User: The target is the bacterial UPF0102 protein GYA72_05370, and the binder is a nanobody, numbered sequentially along its chain.

Target: MENKSKILTGKKGEKIAIEYLKKNGYHIKEINFRCPLGELDIVAREKKTIVFVEVKTRYSIKSGYPEQSVNFRKQRKLSQLAQWYMQKNKITEQSARFDVVAITLDKQCVDIKLIKNAFDFID

Starting design: DVQLVESGGGLVQPGGSLRLSCAASGRTDSIGAMGWFRQAPGKAREFVVAIVFDEILNDAVSLEGRFTISRDNAKNTVYLQINSLRPEDTAVYYCASLGGGTYTPETMRERADYWGQGTLVTVSS

Predicted complex (target, then binder):
């Protein structure tokens, strides 16, 4: 039950994030990009900036809102993935950043927070 | 600026069904949620149901599955299907829209950005 709910919540959260980003002027480039280093949730562009977006979803307002911060280990992994993505696609001069979309879903609540520049690249 | 136009109201017999429409026009890219309220004569405006992207926002206490919301994104239109109509469903039904990022029955009621003019549903006795 709980594992099935988390999987469904993750897919719902990603879908909501994509639509929310589009409405906020983002152009989606990749969804669930995979490579040997791992997976990027969403790769988008806002104006001339490439944006790597991490989606965090919590299913129930009683459990509180999802943790909006990304821990250091995850930040390091996402930095490596983003650099791999940019190298593969020959992106050398474009500005890049990390955003987080934090989503709470409940029968009586849909809460979406977009945190721009959530963390810096880690060497 | 957004305009919301409701349609589909009318006179129906108990047990019947109606489908209401709310068409949004103008700067619809600012809309996060669209939903329905109703107001019976002499009563406060009551939340019915809303849709936020593809998520349905319910008030589980009041409607027991007789009211179903759906959306046609290509037309910027939401629909309210009302089944098993009862005399107490008689009301003016209003469409509302809300932008931003926090959507609850309370935020819809208190902070909706735009309201339609309403469409009357009358269920005969």
């Amino acid at each position: 039950m709980e594992n099935k709910s988390k999987i469904l919540t993750g897919k719902k959260g990603e879908k909501i994030a994509i639509e929310y980003l589009k409405k906020n002027g983002y152009h989606i480039k990749e969804i669930n990009f995979r490579c040997p280093l791992g997976e990027l949730d969403i790769v988008a562009r806002e104006k001339k900036t490439i944006v790597f977006v991490e989606v965090k979803t919590r299913y129930s307002i009683k459990s509180g809102y999802p943790e909006q911060s990304v821990n250091f280990r995850k930040q390091r992994k996402l930095s490596q993935l983003a650099q791999w993505y940019m190298q593969k696609n020959k992106i050398t001069e474009q500005s890049a950043r990390f955003d987080v979309v934090a989503i709470t879903l409940d029968k009586q609540c849909v809460d979406i927070k977009l945190i721009k520049n959530a963390f810096d690249f880690i060497d | 600026d957004v305009q919301l136009v409701e349609s589909g109201g009318g006179l129906v017999q108990p047990g019947g069904s109606l489908r209401l429409s709310c068409a949004a026009s103008g700067r619809t890219d600012s809309i996060g949620a669209m939903g329905w309220f109703r107001q019976a004569p002499g009563k406060a405006r009551e939340f019915v149901v809303a849709i936020v992207f593809d998520e349905i926002l319910n008030d589980a206490v009041s409607l027991e599955g007789r009211f179903t919301i759906s959306r046609d994104n290509a037309k910027n239109t939401v629909y309210l299907q009302i089944n098993s109509l009862r005399p107490e469903d008689t009301a003016v039904y209003y469409c509302a829209s809300l932008g931003g990022g926090t959507y609850t029955p309370e935020t819809m009621r208190e902070r909706a950005d735009y309201w339609g003019q309403g469409t009357l549903v009358t269920v005969s006795s």

How does this design sit on the target?

Advisor: All structures and effects on binding here are computed predictions, not laboratory measurements. The nanobody spans a target helix and a neighbouring strand. In CDR2, F53 lies against the helix and D54 forms a salt bridge with target K15. In CDR3, G101 and Y103 make backbone hydrogen bonds with I112 and V110 of the target strand. The starting design is our first running best.

User: T28 in CDR1 only grazes target K23. How does the T28W variant stack up against the running best?

Advisor: It is predicted to fall behind. The model finds no reliable placement for it, and so faint an original contact does little to explain why.

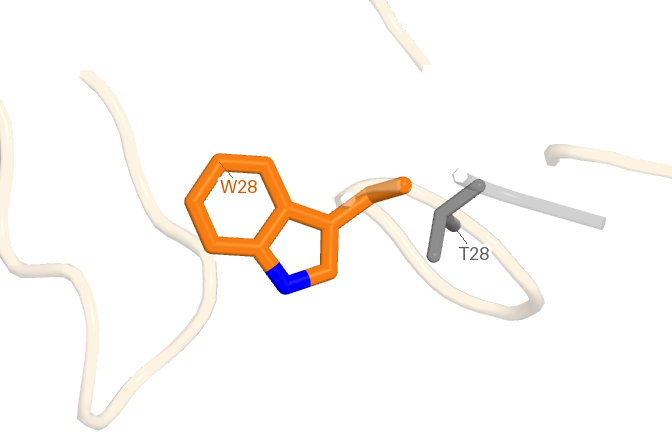
T28W, with no target residue near enough to draw; close-ups show old side chains in gray, new ones in orange and target residues in blue. These views use one predicted model apiece and draw its polar contacts as dashes; only those that persist from model to model count as bonds in the text.

User: L98 in CDR3 has no consistent contact with the target. Which binds more tightly, the L98Q variant or the running best?

Advisor: The running best, by prediction. The variant's pose is uncertain. Target contacts offer no explanation, though leucine may help support the loop.

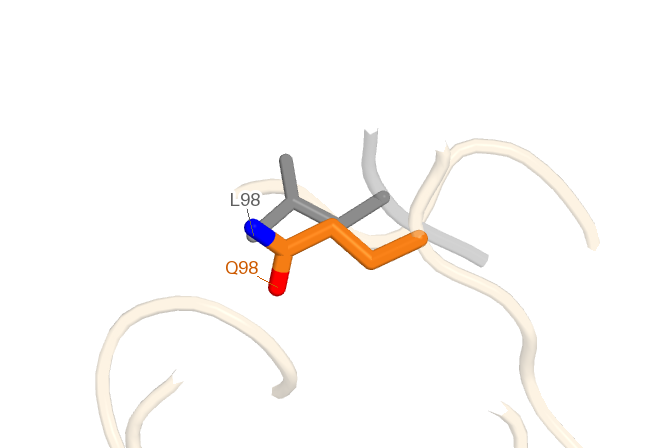
L98Q, with no target residue within drawing range.

User: T104 in CDR3 rests against target C109. What is the net effect of T104H on binding?

Advisor: A large predicted loss, with no dependable pose. A histidine ring may be too bulky for the space threonine occupies beside the strand.

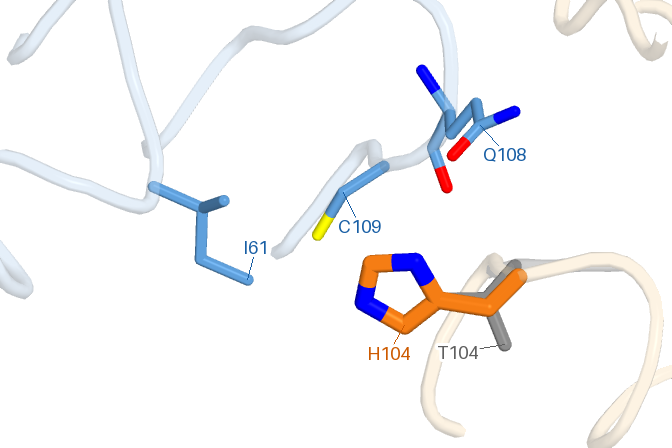
T104H laid onto the earlier design's pose, with target I61, Q108 and C109.

User: E55 in CDR2 leans on target K12. Where does the E55V variant stand against the running best?

Advisor: Roughly level in the predictions, so E55 stays. Valine touches target I16 and V110 instead. New hydrophobic contact may offset the loss of a negative charge near the lysine.

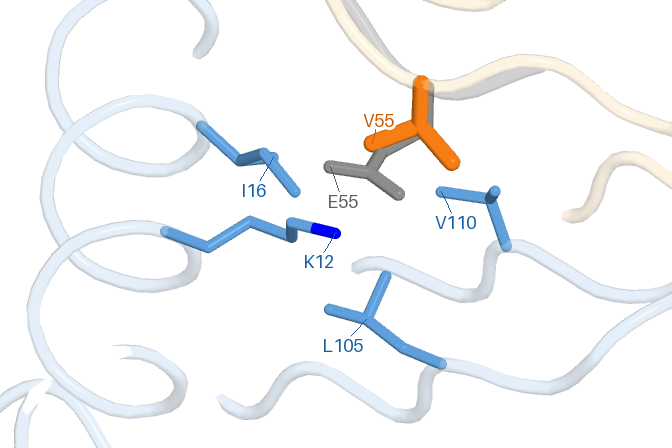
E55V with target K12, I16, L105 and V110.

User: F53 in CDR2 contacts target I16, E19, Y20, K23 and I112. Is the F53W variant or the running best the tighter binder?

Advisor: The running best is predicted to win by a wide margin. The variant has no convincing placement, perhaps because the larger ring cannot fit against the helix.

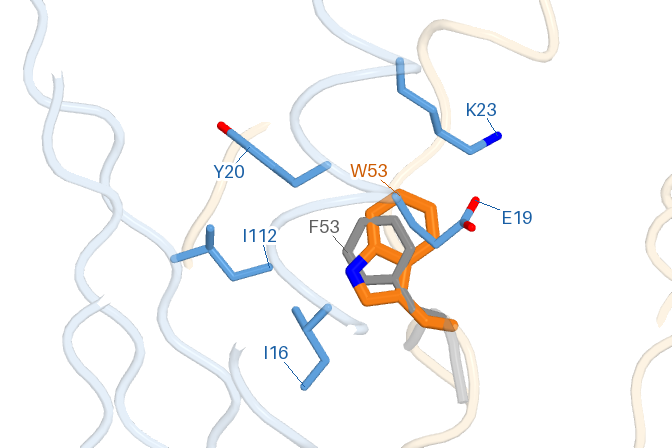
F53W with target I16, E19, Y20, K23 and I112.

User: The backbone of I31 in CDR1 hydrogen-bonds to target K23. What does I31D do to binding overall?

Advisor: It gives a predicted loss and an unsettled pose. Aspartate could make the same backbone bond, so the cause may lie in how isoleucine holds the loop in shape.

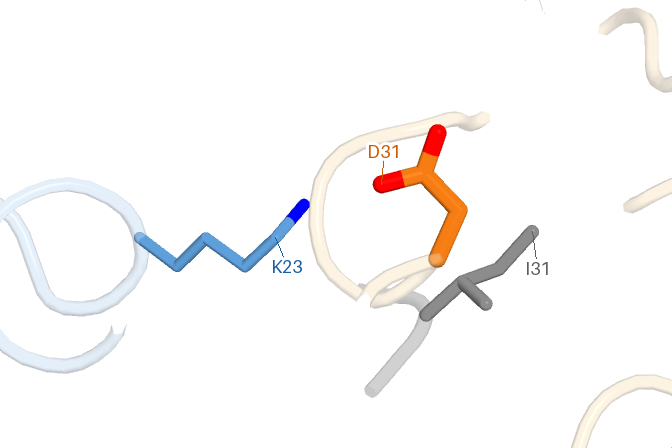
I31D laid onto the earlier design's pose, with target K23.

User: G100 in CDR3 just brushes target Y20. How does the G100I variant compare with the running best?

Advisor: It trails in the predictions and cannot be placed with confidence. A branched side chain may crowd the helix or restrict a backbone shape that glycine allows.

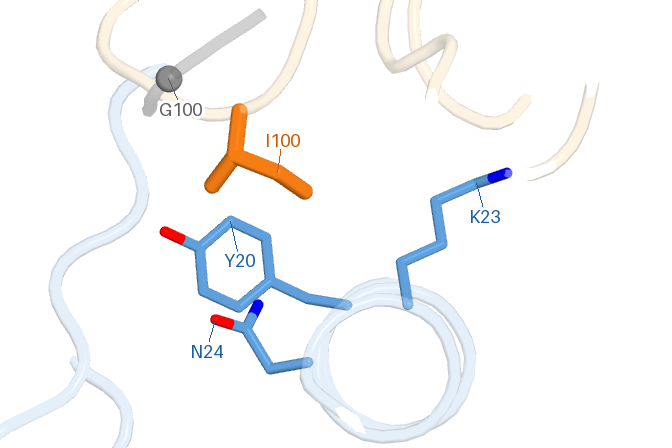
G100I with target Y20, K23 and N24.

User: P105 in CDR3 lightly touches target Q108. Which holds the target more tightly, the P105L variant or the running best?

Advisor: The running best, and the predicted gap is large. No trustworthy pose emerges. Leucine may be too big here, or the loop may miss proline's rigidity.

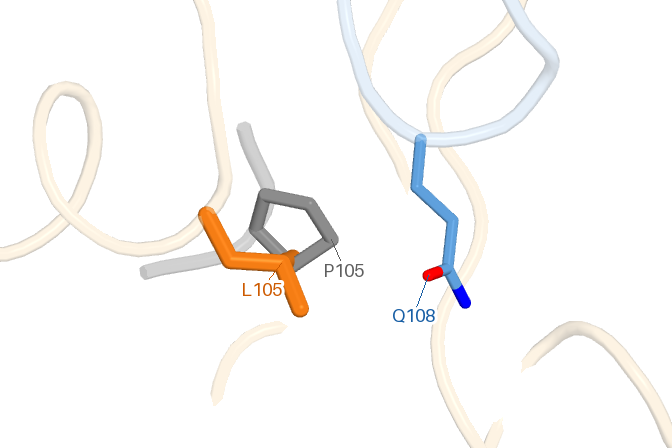
P105L with target Q108.

User: N58 in CDR2 shares a backbone hydrogen bond with target K107. What is the net effect of N58L?

Advisor: A loss in predicted binding, with no clear docking position. Asparagine may favor a local backbone shape that presents this bond, which leucine adopts less readily.

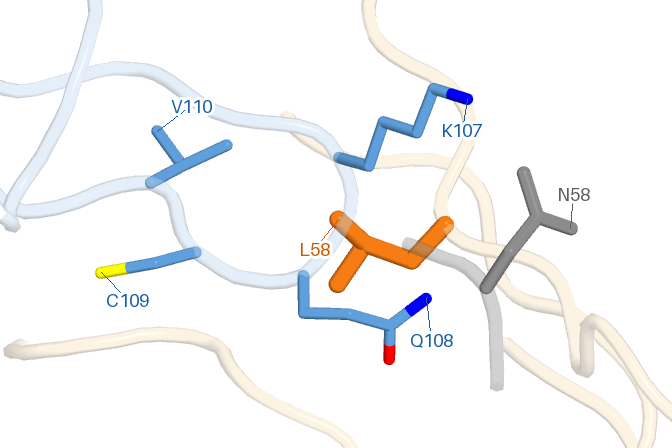
N58L with target K107, Q108, C109 and V110.

User: Back to E55, which lies against target K12. How does the E55H variant stack up?

Advisor: It is predicted to come out ahead, and becomes the running best. Histidine keeps the contact with target K12, hydrogen-bonds to it and to the backbone of D106, and touches L105 and V110. Its ring probably suits this mixed site by offering both a contact surface and polar atoms, where valine offers only the former.

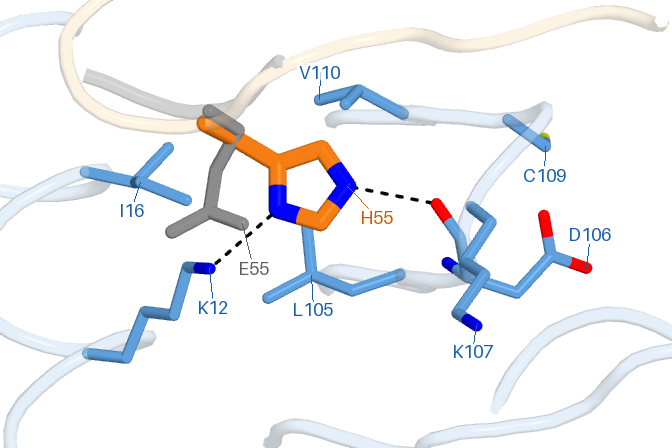
E55H with target K12, I16, L105, D106, K107, C109 and V110.

User: T102 in CDR3 hydrogen-bonds to target D111. Which binds more tightly, the T102F variant or the running best?

Advisor: The variant, according to the model, so F102 is carried forward with H55. The hydrogen bond is gone, and the ring lies against target D111. Covering the strand with a larger nonpolar side chain seems worth more than an exposed hydrogen bond that water can replace.

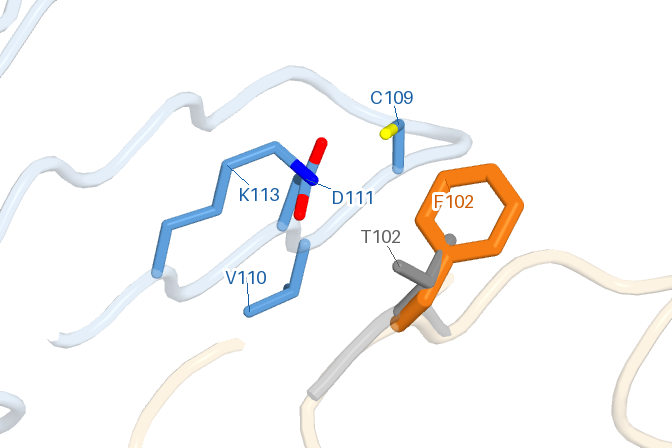
T102F with target C109, V110, D111 and K113.

User: L57 in CDR2 sits against target Q108 and C109. What is the net effect of L57A?

Advisor: A steep predicted loss, and no credible pose. Alanine probably cannot reach the surface that leucine covers, where the target's loop joins the strand.

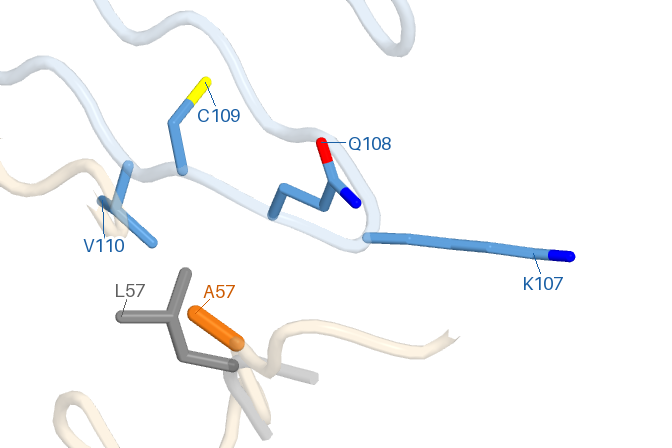
L57A with target K107, Q108, C109 and V110.

User: F53 still touches target I16, E19, Y20, K23 and I112. How does the F53V variant fare against the running best?

Advisor: It moves ahead in the predictions and becomes the running best. Valine contacts target K15, I16 and E19, giving up Y20, K23 and I112. Together with the tryptophan result, this suggests that space is tight and a compact side chain lets the loop settle more comfortably.

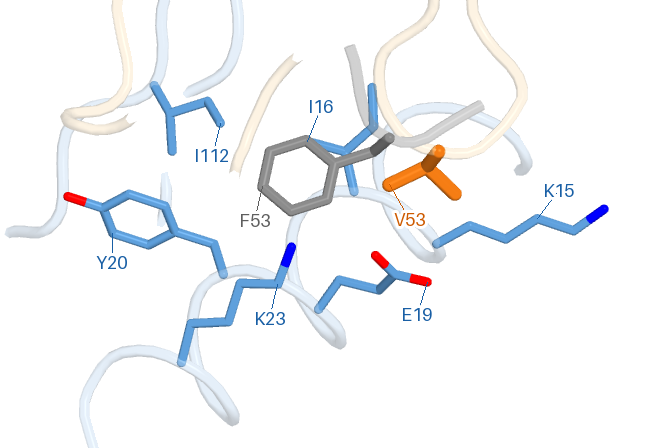
F53V with target K15, I16, E19, Y20, K23 and I112.

User: P105 now rests on target Q108. Does the P105A variant or the running best bind more tightly?

Advisor: Neither; they are predicted to be equivalent, and P105 stays. Alanine only skims target Q108, while binder L57 gains contact with target V110. Proline's rigidity therefore looks dispensable, making bulk the likelier problem with leucine.

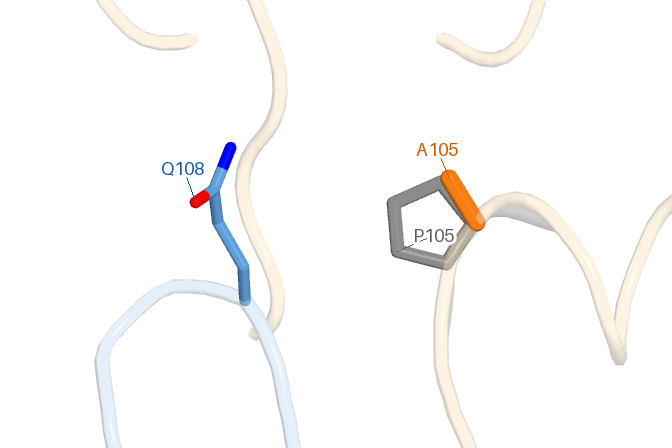
P105A with target Q108.

User: V52 in CDR2 lies against target V110. What does V52T do to binding?

Advisor: The model predicts a large loss and cannot settle on a pose. Threonine has nearly valine's shape, so the likely cost is burying a hydroxyl against a hydrophobic surface.

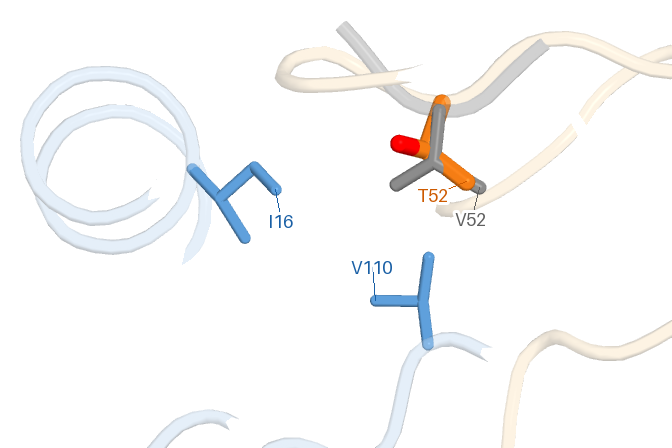
V52T laid onto the earlier design's pose, with target I16 and V110.

User: G101 in CDR3 makes a backbone hydrogen bond with target I112. Where does the G101F variant stand?

Advisor: About level by prediction, so G101 stays. The backbone bond survives, the ring meets target Y20, and binder H55 gains contact with target Y59. There appears to be room for a ring, but the extra contacts bring no clear benefit.

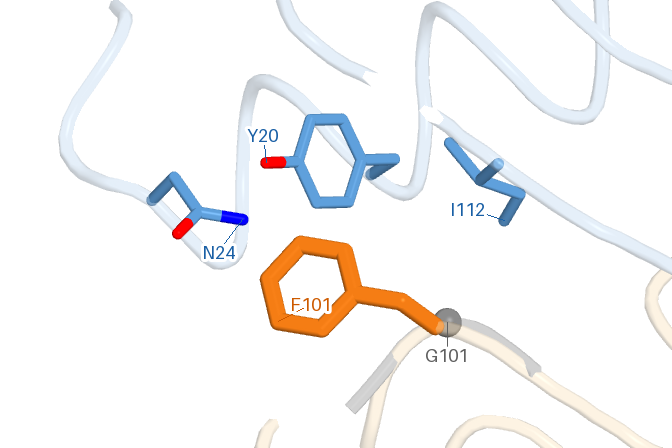
G101F with target Y20, N24 and I112.

User: F102 now covers target C109 and D111. Which is the tighter binder, the F102L variant or the running best?

Advisor: The predictions do not separate them, and F102 stays. Leucine keeps the contact with target D111, and the backbone of binder G100 gains a hydrogen bond to target K23. Nonpolar bulk seems to matter more here than an aromatic ring.

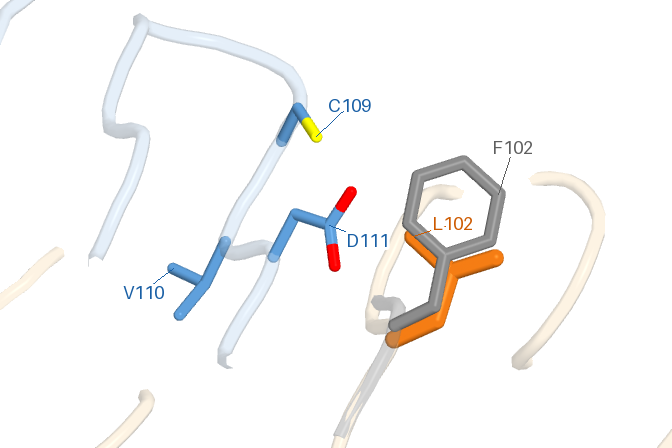
F102L with target C109, V110 and D111.

User: H55 now touches target L105, D106 and V110, and hydrogen-bonds to the D106 backbone. What is the net effect of H55S?

Advisor: A predicted loss, so H55 stays. Serine makes only glancing contact with target K12, I16, L105 and V110, and the hydrogen bond disappears. It is probably too short to fill the site or reach that backbone.

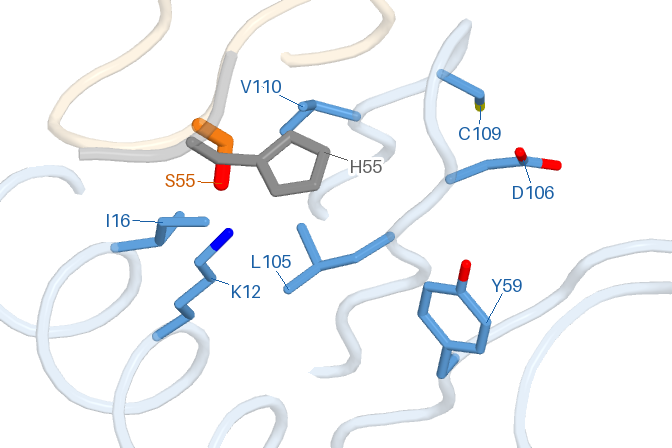
H55S with target K12, I16, Y59, L105, D106, C109 and V110.

User: Which design is best overall?

Advisor: The one carrying F53V, E55H and T102F. It is predicted to bind far better than the starting design, with moderate confidence in the modelled interface.

Final design: DVQLVESGGGLVQPGGSLRLSCAASGRTDSIGAMGWFRQAPGKAREFVVAIVVDHILNDAVSLEGRFTISRDNAKNTVYLQINSLRPEDTAVYYCASLGGGFYTPETMRERADYWGQGTLVTVSS

It also shows a hydrogen bond from binder D59 to target Q108 and a salt bridge from framework R71 to target E19, though neither can be credited to a particular replacement.

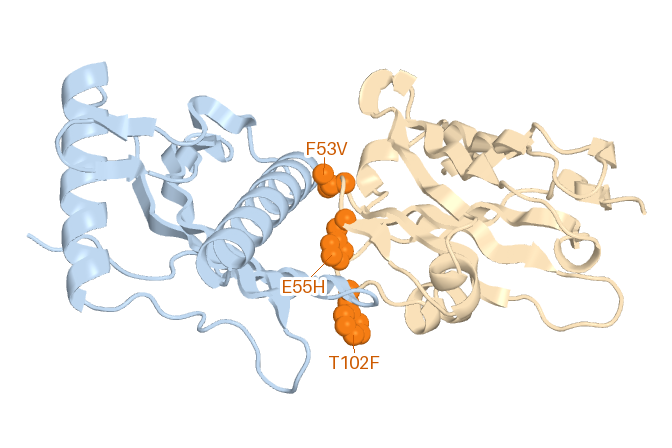
The final complex, with the target in pale blue, the binder in pale orange and the side chains that differ from the start as orange spheres.

User: So what does this target want from a binder?

Advisor: The predictions favor a binder that pairs with the target's strand and adjoining loop while fitting snugly against its helix. Backbone hydrogen bonds run from binder N58, G101 and Y103 to target K107, I112 and V110, respectively. Binder D54 and R71 complement the helix charges, though neither is varied here.

Hydrophobic side chains are favored at three binder positions along the strand: valine at 52 against target V110, leucine at 57 over target Q108 and C109, and phenylalanine or leucine at 102 over target D111. Binder position 53 does best with compact valine against the helix. Position 55 prefers histidine, which can both contact target L105 and V110 and hydrogen-bond to the D106 backbone.

The predictions argue against added bulk at binder positions 28, 53, 100, 104 and 105, a hydroxyl at 52, and short side chains such as serine at 55 or alanine at 57. They also favor keeping binder I31, N58 and L98, possibly because these maintain the shapes of the loops.